Substitutions in a minibinder against Restriction of telomere capping protein 4

The starting design was a 75-residue minibinder that laid its helix and the preceding loop against Restriction of telomere capping protein 4 from Hypocreales.

Target sequence, possibly a single domain: MPAQLSDFVPPGNGNGDDIGDGDLSDASSSGLSSLGSLFPDKEGDGGAQCPWCGATVDMKLLKDFSNGKRLNVRLQTKFCEEHRKKSAMATWESKAYPEVEWSTLESRFKKHQTHLLDIINGEESFYRTRLAAKIEQGQGRSMKKEENLNPGYYGPRGFNMMCDYLVKEYSDMLKKKAVHDKVIAGRGSAAFIQAVLVAELGVQLIMEDMLVSPEEARHILEESKPIGDLVHADNWL

Starting design: MRRGELILVAKIDPDSRVVFYVDDDGRFHAELESPDGTVPLTHPPRNGGPEIEDTSRQQAAMYARLLIKLDAADQ

This is the structural model for those sequences.
């Protein structure tokens, strides 16, 4: 089903004339600018609005990027990416999230093998229970808005590395367990890895990184997902 | 023709995507489409299928990549 051009140009504060993704069947990439014009310029603190997404940005940042000129759609999207990443990096520093040591990450996964195996064998865990509840609700055929399932500040890059490990170590076991485990069987091995194992492993890593309780680590995992998405984007390898 | 009902398309790089669909017999499928052709993936959704809305393109791509890894693990 080809998407309608529902990504309206937000003519209020910017020139959002380029609507299409230009590709295949995915029609909604960045096409929807928020109505930043609902913020009459409340000034005094240097606030401005991103011409692409409508978010409040530092006016100096926009002026420096634009150099006093209008931004075409390509430059508007480039500015939008830059300010979002800059904002994410500032949040990273303020929350004291760690620099991730990617080269040693797999050896860290192995430290949690017993924990992961217990969950695969049916032990209760926060994310296992959450998936079980969704399966019991009988999630229908229609797609509904899903949660961001990335492993917090580890982001899509961390997800990819975790999946490499989890598939290598557990894919055969998950297939066998699915015969008698309705949580694993309910949506299959992929959904169980994504919704349960990646999240539970991410919690363990955050506990190590930040020396916090499981409950606090889950909070950090959920809170840091948008930051991880921007800082550790995965360029398919 | 065809695939029956299209559920979801997950773009995973500029030239490749995974397509999720239900065929005329009601079976769920996932296929990798690339410049080298179309290849079926052996871990399609079993019940309920992918539960990802179009606005979660990154999530759809990550799920699709996981399916590719599972298929490779079956070697």
């Amino acid at each position: 089903m080809p998407a309608q051009l529902s990504d309206f140009v937000p003519p209020g504060n910017g020139n959002g004339d380029d609507i299409g993704d230009g590709d295949l069947s995915d029609a909604s990439s960045s096409g929807l600018s928020s109505l930043g014009s609902l913020f009459p310029d409340k000034e005094g603190d240097g606030g401005a609005q991103c011409p692409w997404c409508g978010a409040t940005v530092d006016m100096k940042l926009l002026k420096d990027f634009s150099n006093g000129k209008r931004l075409n759609v390509r430059l508007q999207t480039k500015f939008c990416e830059e300010h979002r990443k800059k904002s994410a990096m500032a949040t990273w520093e303020s929350k004291a999230y760690p620099e991730v040591e990617w080269s040693t990450l797999e050896s860290r996964f192995k430290k949690h093998q017993t924990h992961l195996l217990d969950i695969i064998n049916g032990e209760e865990s926060f994310y296992r229970t959450r998936l079980a509840a969704k399966i019991e609700q009988g999630q229908g055929r229609s797609m509904k808005k899903e949660e961001n399932l990335n492993p917090g500040y580890y982001g899509p890059r961390g997800f990819n590395m975790m999946c490499d490990y989890l598939v290598k170590e557990y894919s055969d076991m998950l297939k066998k367990k699915a015969v008698h485990d309705k949580v694993i069987a309910g949506r299959g091995s992929a959904a169980f890895i994504q919704a349960v194992l990646v999240a539970e492993l991410g919690v363990q890593l955050i506990m190590e990184d930040m020396l916090v309780s499981p409950e606090e680590a889950r909070h950090i995992l959920e809170e840091s997902k948008p930051i991880g998405d921007l800082v550790h984007a995965d360029n398919w390898l | 023709m065809r695939r029956g009902e299209l559920i979801l398309v997950a773009k995973i790089d500029p030239d490749s995507r995974v397509v999720f669909y239900v065929d005329d017999d009601g079976r769920f499928h996932a296929e990798l489409e690339s410049p080298d052709g179309t290849v079926p993936l052996t871990h399609p959704p079993r019940n309920g299928g992918p539960e990802i809305e179009d606005t979660s393109r990154q999530q759809a791509a990550m799920y699709a990549r996981l399916l590719i890894k599972l298929d490779a693990a079956d070697q």

Along the binder's helix, Met62, Leu66 and Leu70 covered a largely nonpolar target surface that included Pro156, Phe159, Cys163, Val167, Ala190 and Ile193. Binder Arg65, Lys69 and Asp74 formed salt bridges with target Asp234, Asp164 and Lys175, respectively, while the loop lay against target Met143, Lys145 and Glu146. Throughout, residues numbered up to 75 belong to the binder and higher numbers to the target. All structures and effects on binding were computational judgements, not measurements.

1. The first design changed Glu51 to Asn, Arg65 to Gln and Leu70 to Lys, and predicted affinity fell sharply. No reliable pose emerged. Losing the salt bridge to target Asp234 and placing a charge against Val167 and Ala190 were both plausible causes. The starting design remained the incumbent, the best so far.

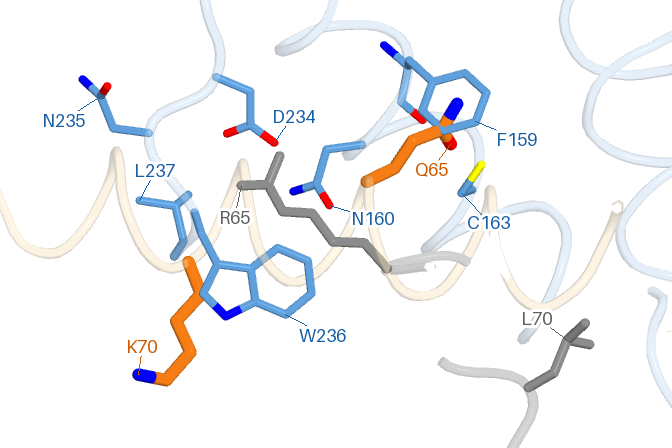
Leu70 to Lys and Arg65 to Gln are overlaid on the earlier pose near target Phe159, Cys163 and Asp234, with old side chains gray, new ones orange and target residues blue. The close-ups each come from a single predicted structure, whose polar contacts are dashed; a bond that most other predictions lack is treated as absent in the text.

2. Substituting Lys11 to Leu, Asn47 to Asp and Gly48 to Ser seemed to help predicted binding, and this design became the incumbent. The pose shifted and Ser48 grazed target Arg187, but neither Leu11 nor Asp47 held a contact, so the interface offered little explanation.

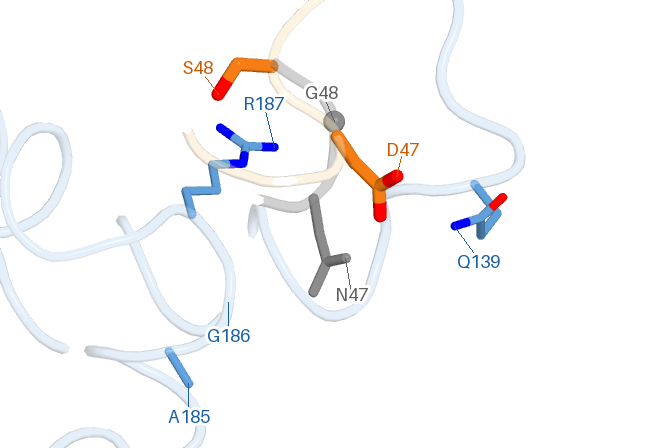
Asn47 to Asp and Gly48 to Ser are shown with target Gln139, Gly186 and Arg187.

3. With Ile12 to Pro, Gly49 to Ala and Lys69 to Ala, the binder was predicted to underperform the incumbent. In a shifted pose, Pro12 rested on target Trp236 and Ala49 brushed Gly140 and Arg141. Ala69 still reached target Val167 but lacked the lysine's Cys163 contact and Asp164 salt bridge. That loss may have outweighed the gains, even though binder Arg65 now paired with Asp164.

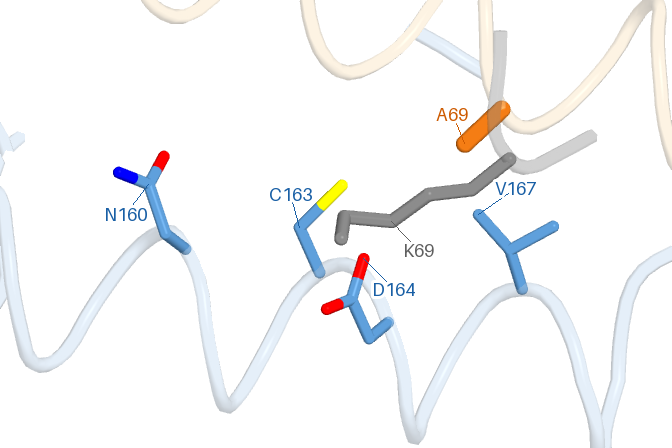
Lys69 to Ala is shown with target Asn160, Cys163, Asp164 and Val167.

4. Against the target, the design bearing Ile12 to Pro, Tyr21 to Phe and Pro45 to Ile was predicted to perform on a par with the incumbent and was not retained. The pose moved, and Pro12 again met target Trp236, as did binder Leu11. Ile45 gave up the proline's contact with target Arg187, and Phe21 made no lasting contact. Gains and losses possibly cancelled.

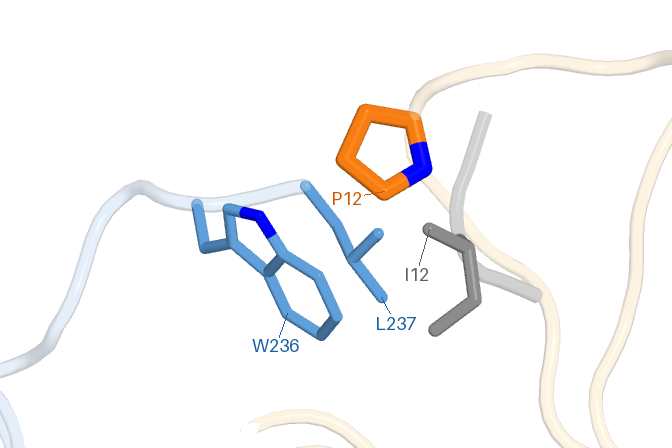
Ile12 to Pro is shown with target Trp236 and Leu237, the old binder overlaid on the new pose.

5. The design with Glu51 to Asp, Ser56 to Tyr and Asp74 to Gln was dropped, its computed binding being far worse. In an altered pose, the shorter Asp51 lost the salt bridge to target Arg187, and neutral Gln74 exchanged the bridge to Lys175 for a hydrogen bond to the Ser171 backbone. Tyr56 found no stable partner. The loss of two charge pairs probably contributed.

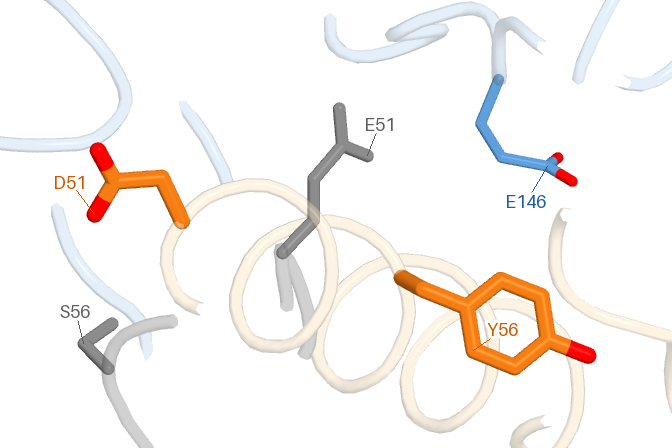
Glu51 to Asp and Ser56 to Tyr are shown with target Glu146, the old binder overlaid on the new pose.

6. The binder was next modified through Pro45 to Ile and Ala61 to Arg, and its predicted affinity rose, making it the incumbent. Arg61 reached target Leu237, which alanine had not, perhaps using the nonpolar stem of its long side chain. Ile45 again released target Arg187, but in the new pose binder Ser48 formed a backbone hydrogen bond with that residue, and Glu51 added a salt bridge to target Lys134. Neither substitution was tested alone.

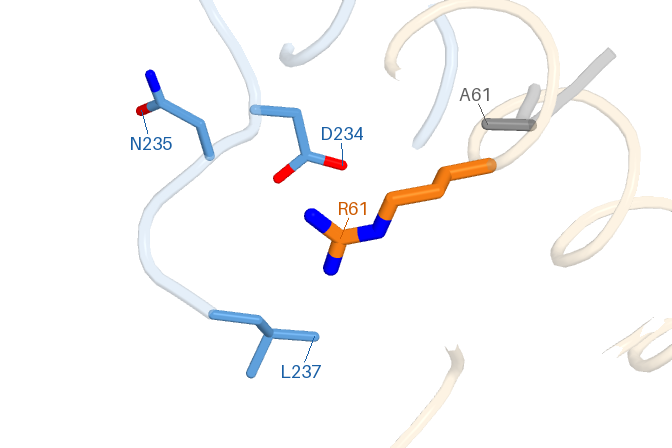
Ala61 to Arg is shown with target Asp234, Asn235 and Leu237.

7. Substituting Pro50 to Leu, Glu51 to Lys and Arg61 to Asn appeared to hurt predicted binding. As the binder shifted, residue 50 moved from target Leu149 to Met143, and Asn61 only grazed Leu237. The charge reversal at 51 was a likely penalty, since the salt bridges to target Lys134 and Arg187 disappeared and the lysine lay near the similarly charged Arg141.

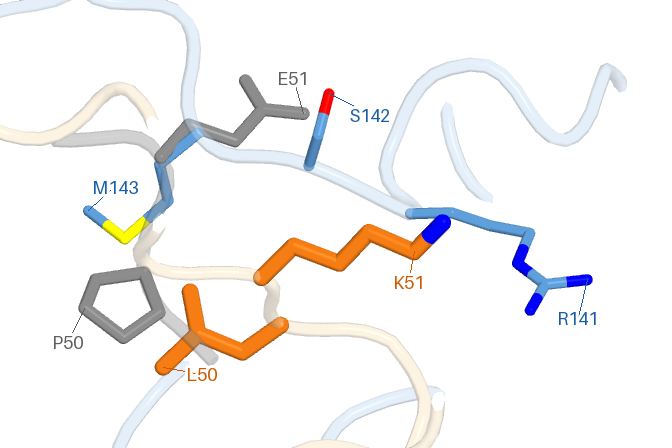
Glu51 to Lys and Pro50 to Leu are shown with target Arg141, Ser142 and Met143, the old binder overlaid on the new pose.

8. When Gln59 to Glu, Leu66 to Arg and Leu70 to Ile were assessed, the binder fell far short of the incumbent in predicted binding and could not be placed reliably. Leu66 had nestled among target Cys163, Ala190 and Ile193, where burying arginine would probably be costly. Glu59 may also have repelled target Asp229, formerly a hydrogen-bond partner, and Ile70 may have fitted leucine's site less well.

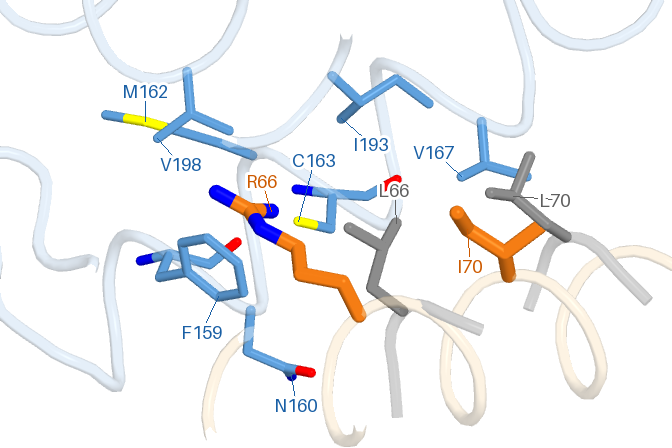
Leu66 to Arg and Leu70 to Ile are overlaid on the earlier pose near target Phe159, Cys163, Val167 and Ile193.

9. The design carrying Glu53 to Trp, Met62 to Phe and Lys69 to Ser performed far worse than the incumbent in modelled binding, and its pose was uncertain. Glu53 had been peripheral, but flexible Met62 had fitted among target Leu149, Asn150, Pro156 and Phe159, where a rigid ring might not. Serine also could not preserve the salt bridge to target Asp164.

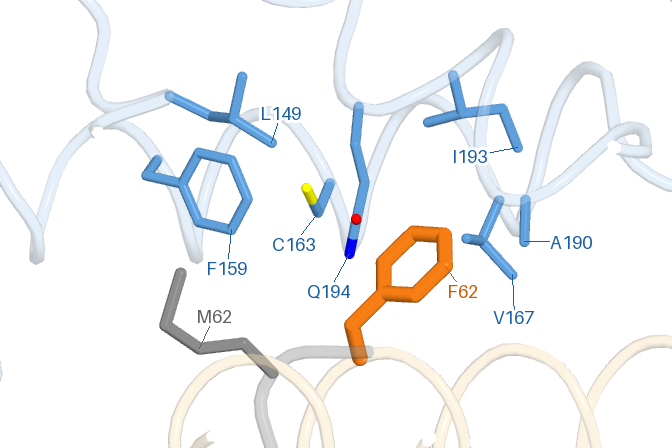
Met62 to Phe is shown with target Leu149, Phe159 and Ile193.

10. The design with Gln58 to Glu, Leu66 to Val and Ala73 to Arg was discarded for much weaker predicted binding. Gln58 had hydrogen-bonded to target Asp229 and the backbones of Asp229 and Asp234, whereas Glu58 merely brushed Pro156 in a shifted pose. Replacing an amide donor with a negative charge probably suited this acidic site poorly. Val66 kept the nonpolar contacts and Arg73 gained a salt bridge to target Asp172, evidently without compensating.

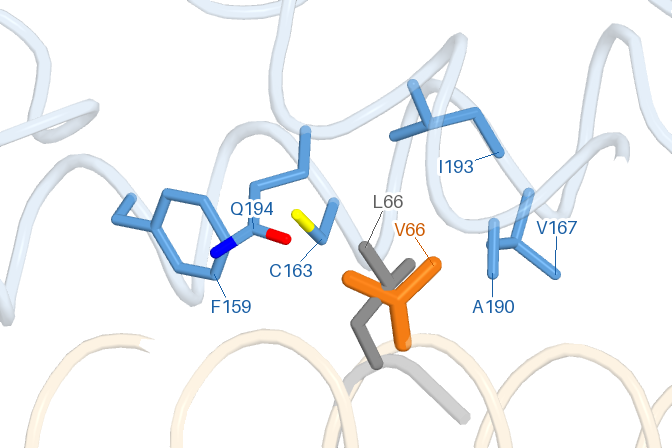
Leu66 to Val is shown with target Phe159, Cys163, Ala190 and Ile193.

11. Through Ile12 to Pro, Asp36 to Ala and Val39 to Arg, predicted affinity rose, and all three were carried forward. Pro12 lay against target Trp236 and Leu237, where isoleucine had only grazed the latter. Binder Arg65 gained a hydrogen bond to target Asn160, and Leu66 reached target Phe159. Residues 36 and 39 held no contact before or after, yet proline could not take sole credit, having also appeared in two designs that brought no gain.

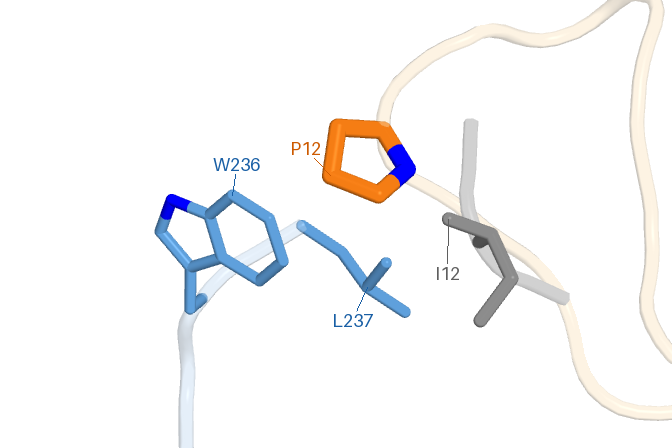
Ile12 to Pro is shown beside target Trp236 and Leu237, the old binder overlaid on the new pose.

12. Substituting Arg27 to Phe and Arg61 to Leu seemed to hurt computed binding severely. Phe27 lost a marginal contact with target Arg141, Leu61 failed to reach Leu237, and binder Pro12 also parted from Leu237. As with Asn61, insufficient length was a possible cause, although removing two positive charges may also have mattered.

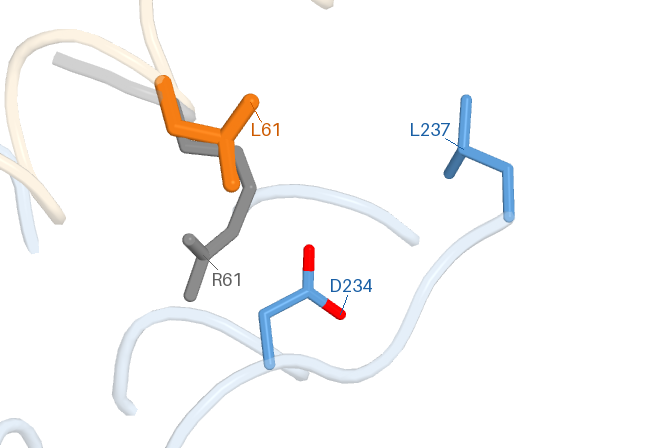
Arg61 to Leu is shown with target Asp234 and Leu237.

13. Assessed with Asp24 to Glu, Pro50 to Ala and Ile52 to Met, the binder was predicted to underperform the incumbent by a wide margin. Residue 24 stayed off the interface, Ala50 settled on target Ser142, and Met52 lost isoleucine's contact with Leu149. The pose shifted and binder Ser48 separated from target Arg187, suggesting that the less flexible original residues had helped position the loop.

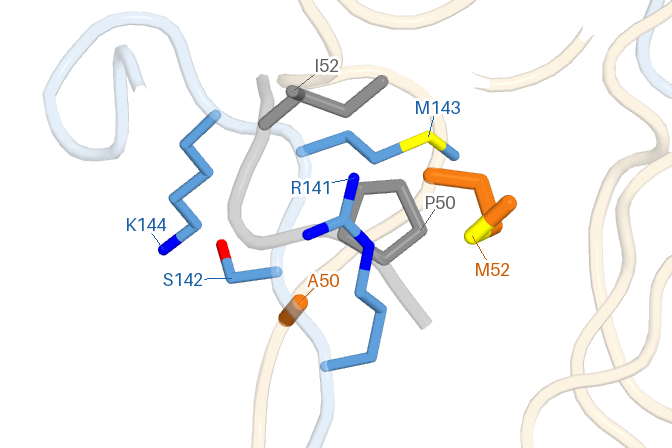
Ile52 to Met and Pro50 to Ala are shown with target Arg141, Ser142 and Met143, the old binder overlaid on the new pose.

14. Against the target, the design with Asp24 to Glu, Pro44 to Ala and Gly49 to Ala was expected to perform worse than the incumbent. Glu24 again made no lasting contact, while Ala44 and Ala49 newly brushed target Arg187 and Arg141, respectively. The repositioned binder gained contacts with target Met143, but its Ser48 and Glu51 lost their bonds to Arg187, possibly because replacing proline and glycine altered the loop's preferred shape.

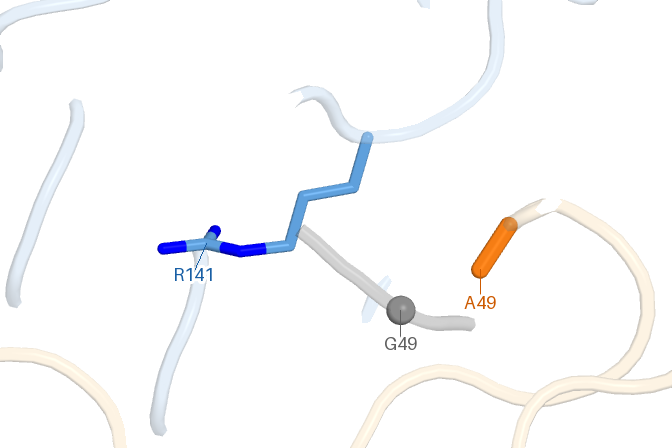
Gly49 to Ala is shown with target Arg141, the old binder overlaid on the new pose.

15. The design with Phe28 to Glu, Arg46 to His and Glu53 to Tyr was dropped, as predicted binding was far weaker. Residues 28 and 53 lost faint contacts, and His46 lacked the arginine's backbone hydrogen bond to target Gly188. Binder Ser48 and Ile52 also left target Arg187 and Leu149 as the pose moved, suggesting a wider disturbance of the loop.

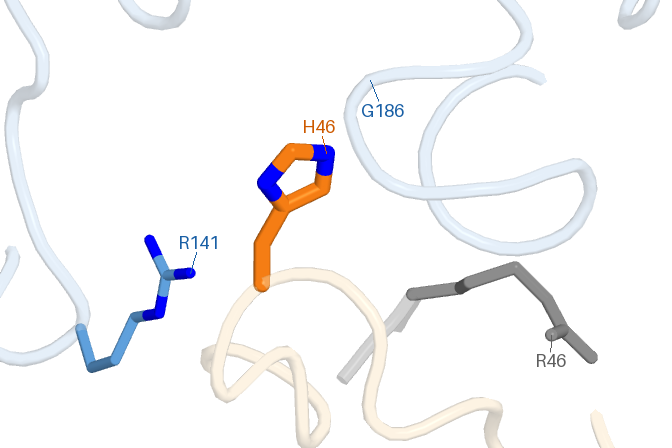
Arg46 to His is shown with target Arg141 and Gly186, the old binder overlaid on the new pose.

Design 11 was the best overall, with a confidently modelled interface and far better predicted binding than the start. It carried Lys11 to Leu, Ile12 to Pro, Asp36 to Ala, Val39 to Arg, Pro45 to Ile, Asn47 to Asp, Gly48 to Ser and Ala61 to Arg.

Final design: MRRGELILVALPDPDSRVVFYVDDDGRFHAELESPAGTRPLTHPIRDSGPEIEDTSRQQARMYARLLIKLDAADQ

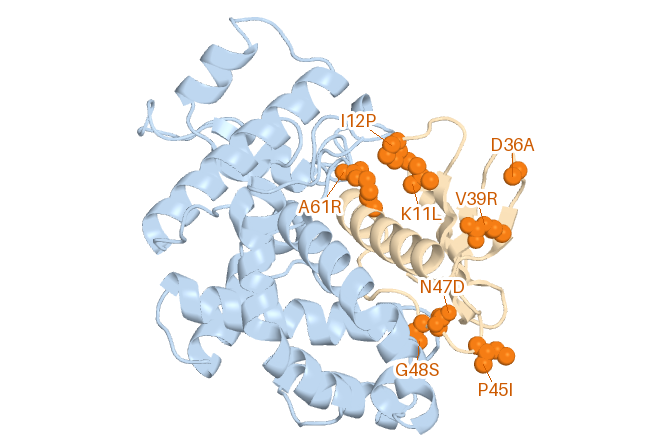
The final complex is shown with the target pale blue, the binder pale orange and side chains differing from the start as orange spheres.

Because substitutions came in groups, preferences at single positions remained inferences. The predictions favored a helix presenting nonpolar Met62, Leu66 and Leu70 to the target surface around Phe159, Cys163 and Ile193. Around this core they favored the amides Gln58 and Gln59 near target Asp229, and the charges of Arg65, Lys69 and Asp74 opposite target Asp234, Asp164 and Lys175. At one edge, Pro12 and the long Arg61 together covered target Trp236 and Leu237. In the loop, the favored arrangement paired acidic Glu51 with target Lys134 and Arg187, set Ile52 on target Leu149, and bonded the backbones of Arg46 and Ser48 to target Gly188 and Arg187. The predictions disfavored designs that put charge into the core, acids at 58 or 59, or shorter side chains at 51, 61 or 69, as well as those that pulled the loop from Arg187.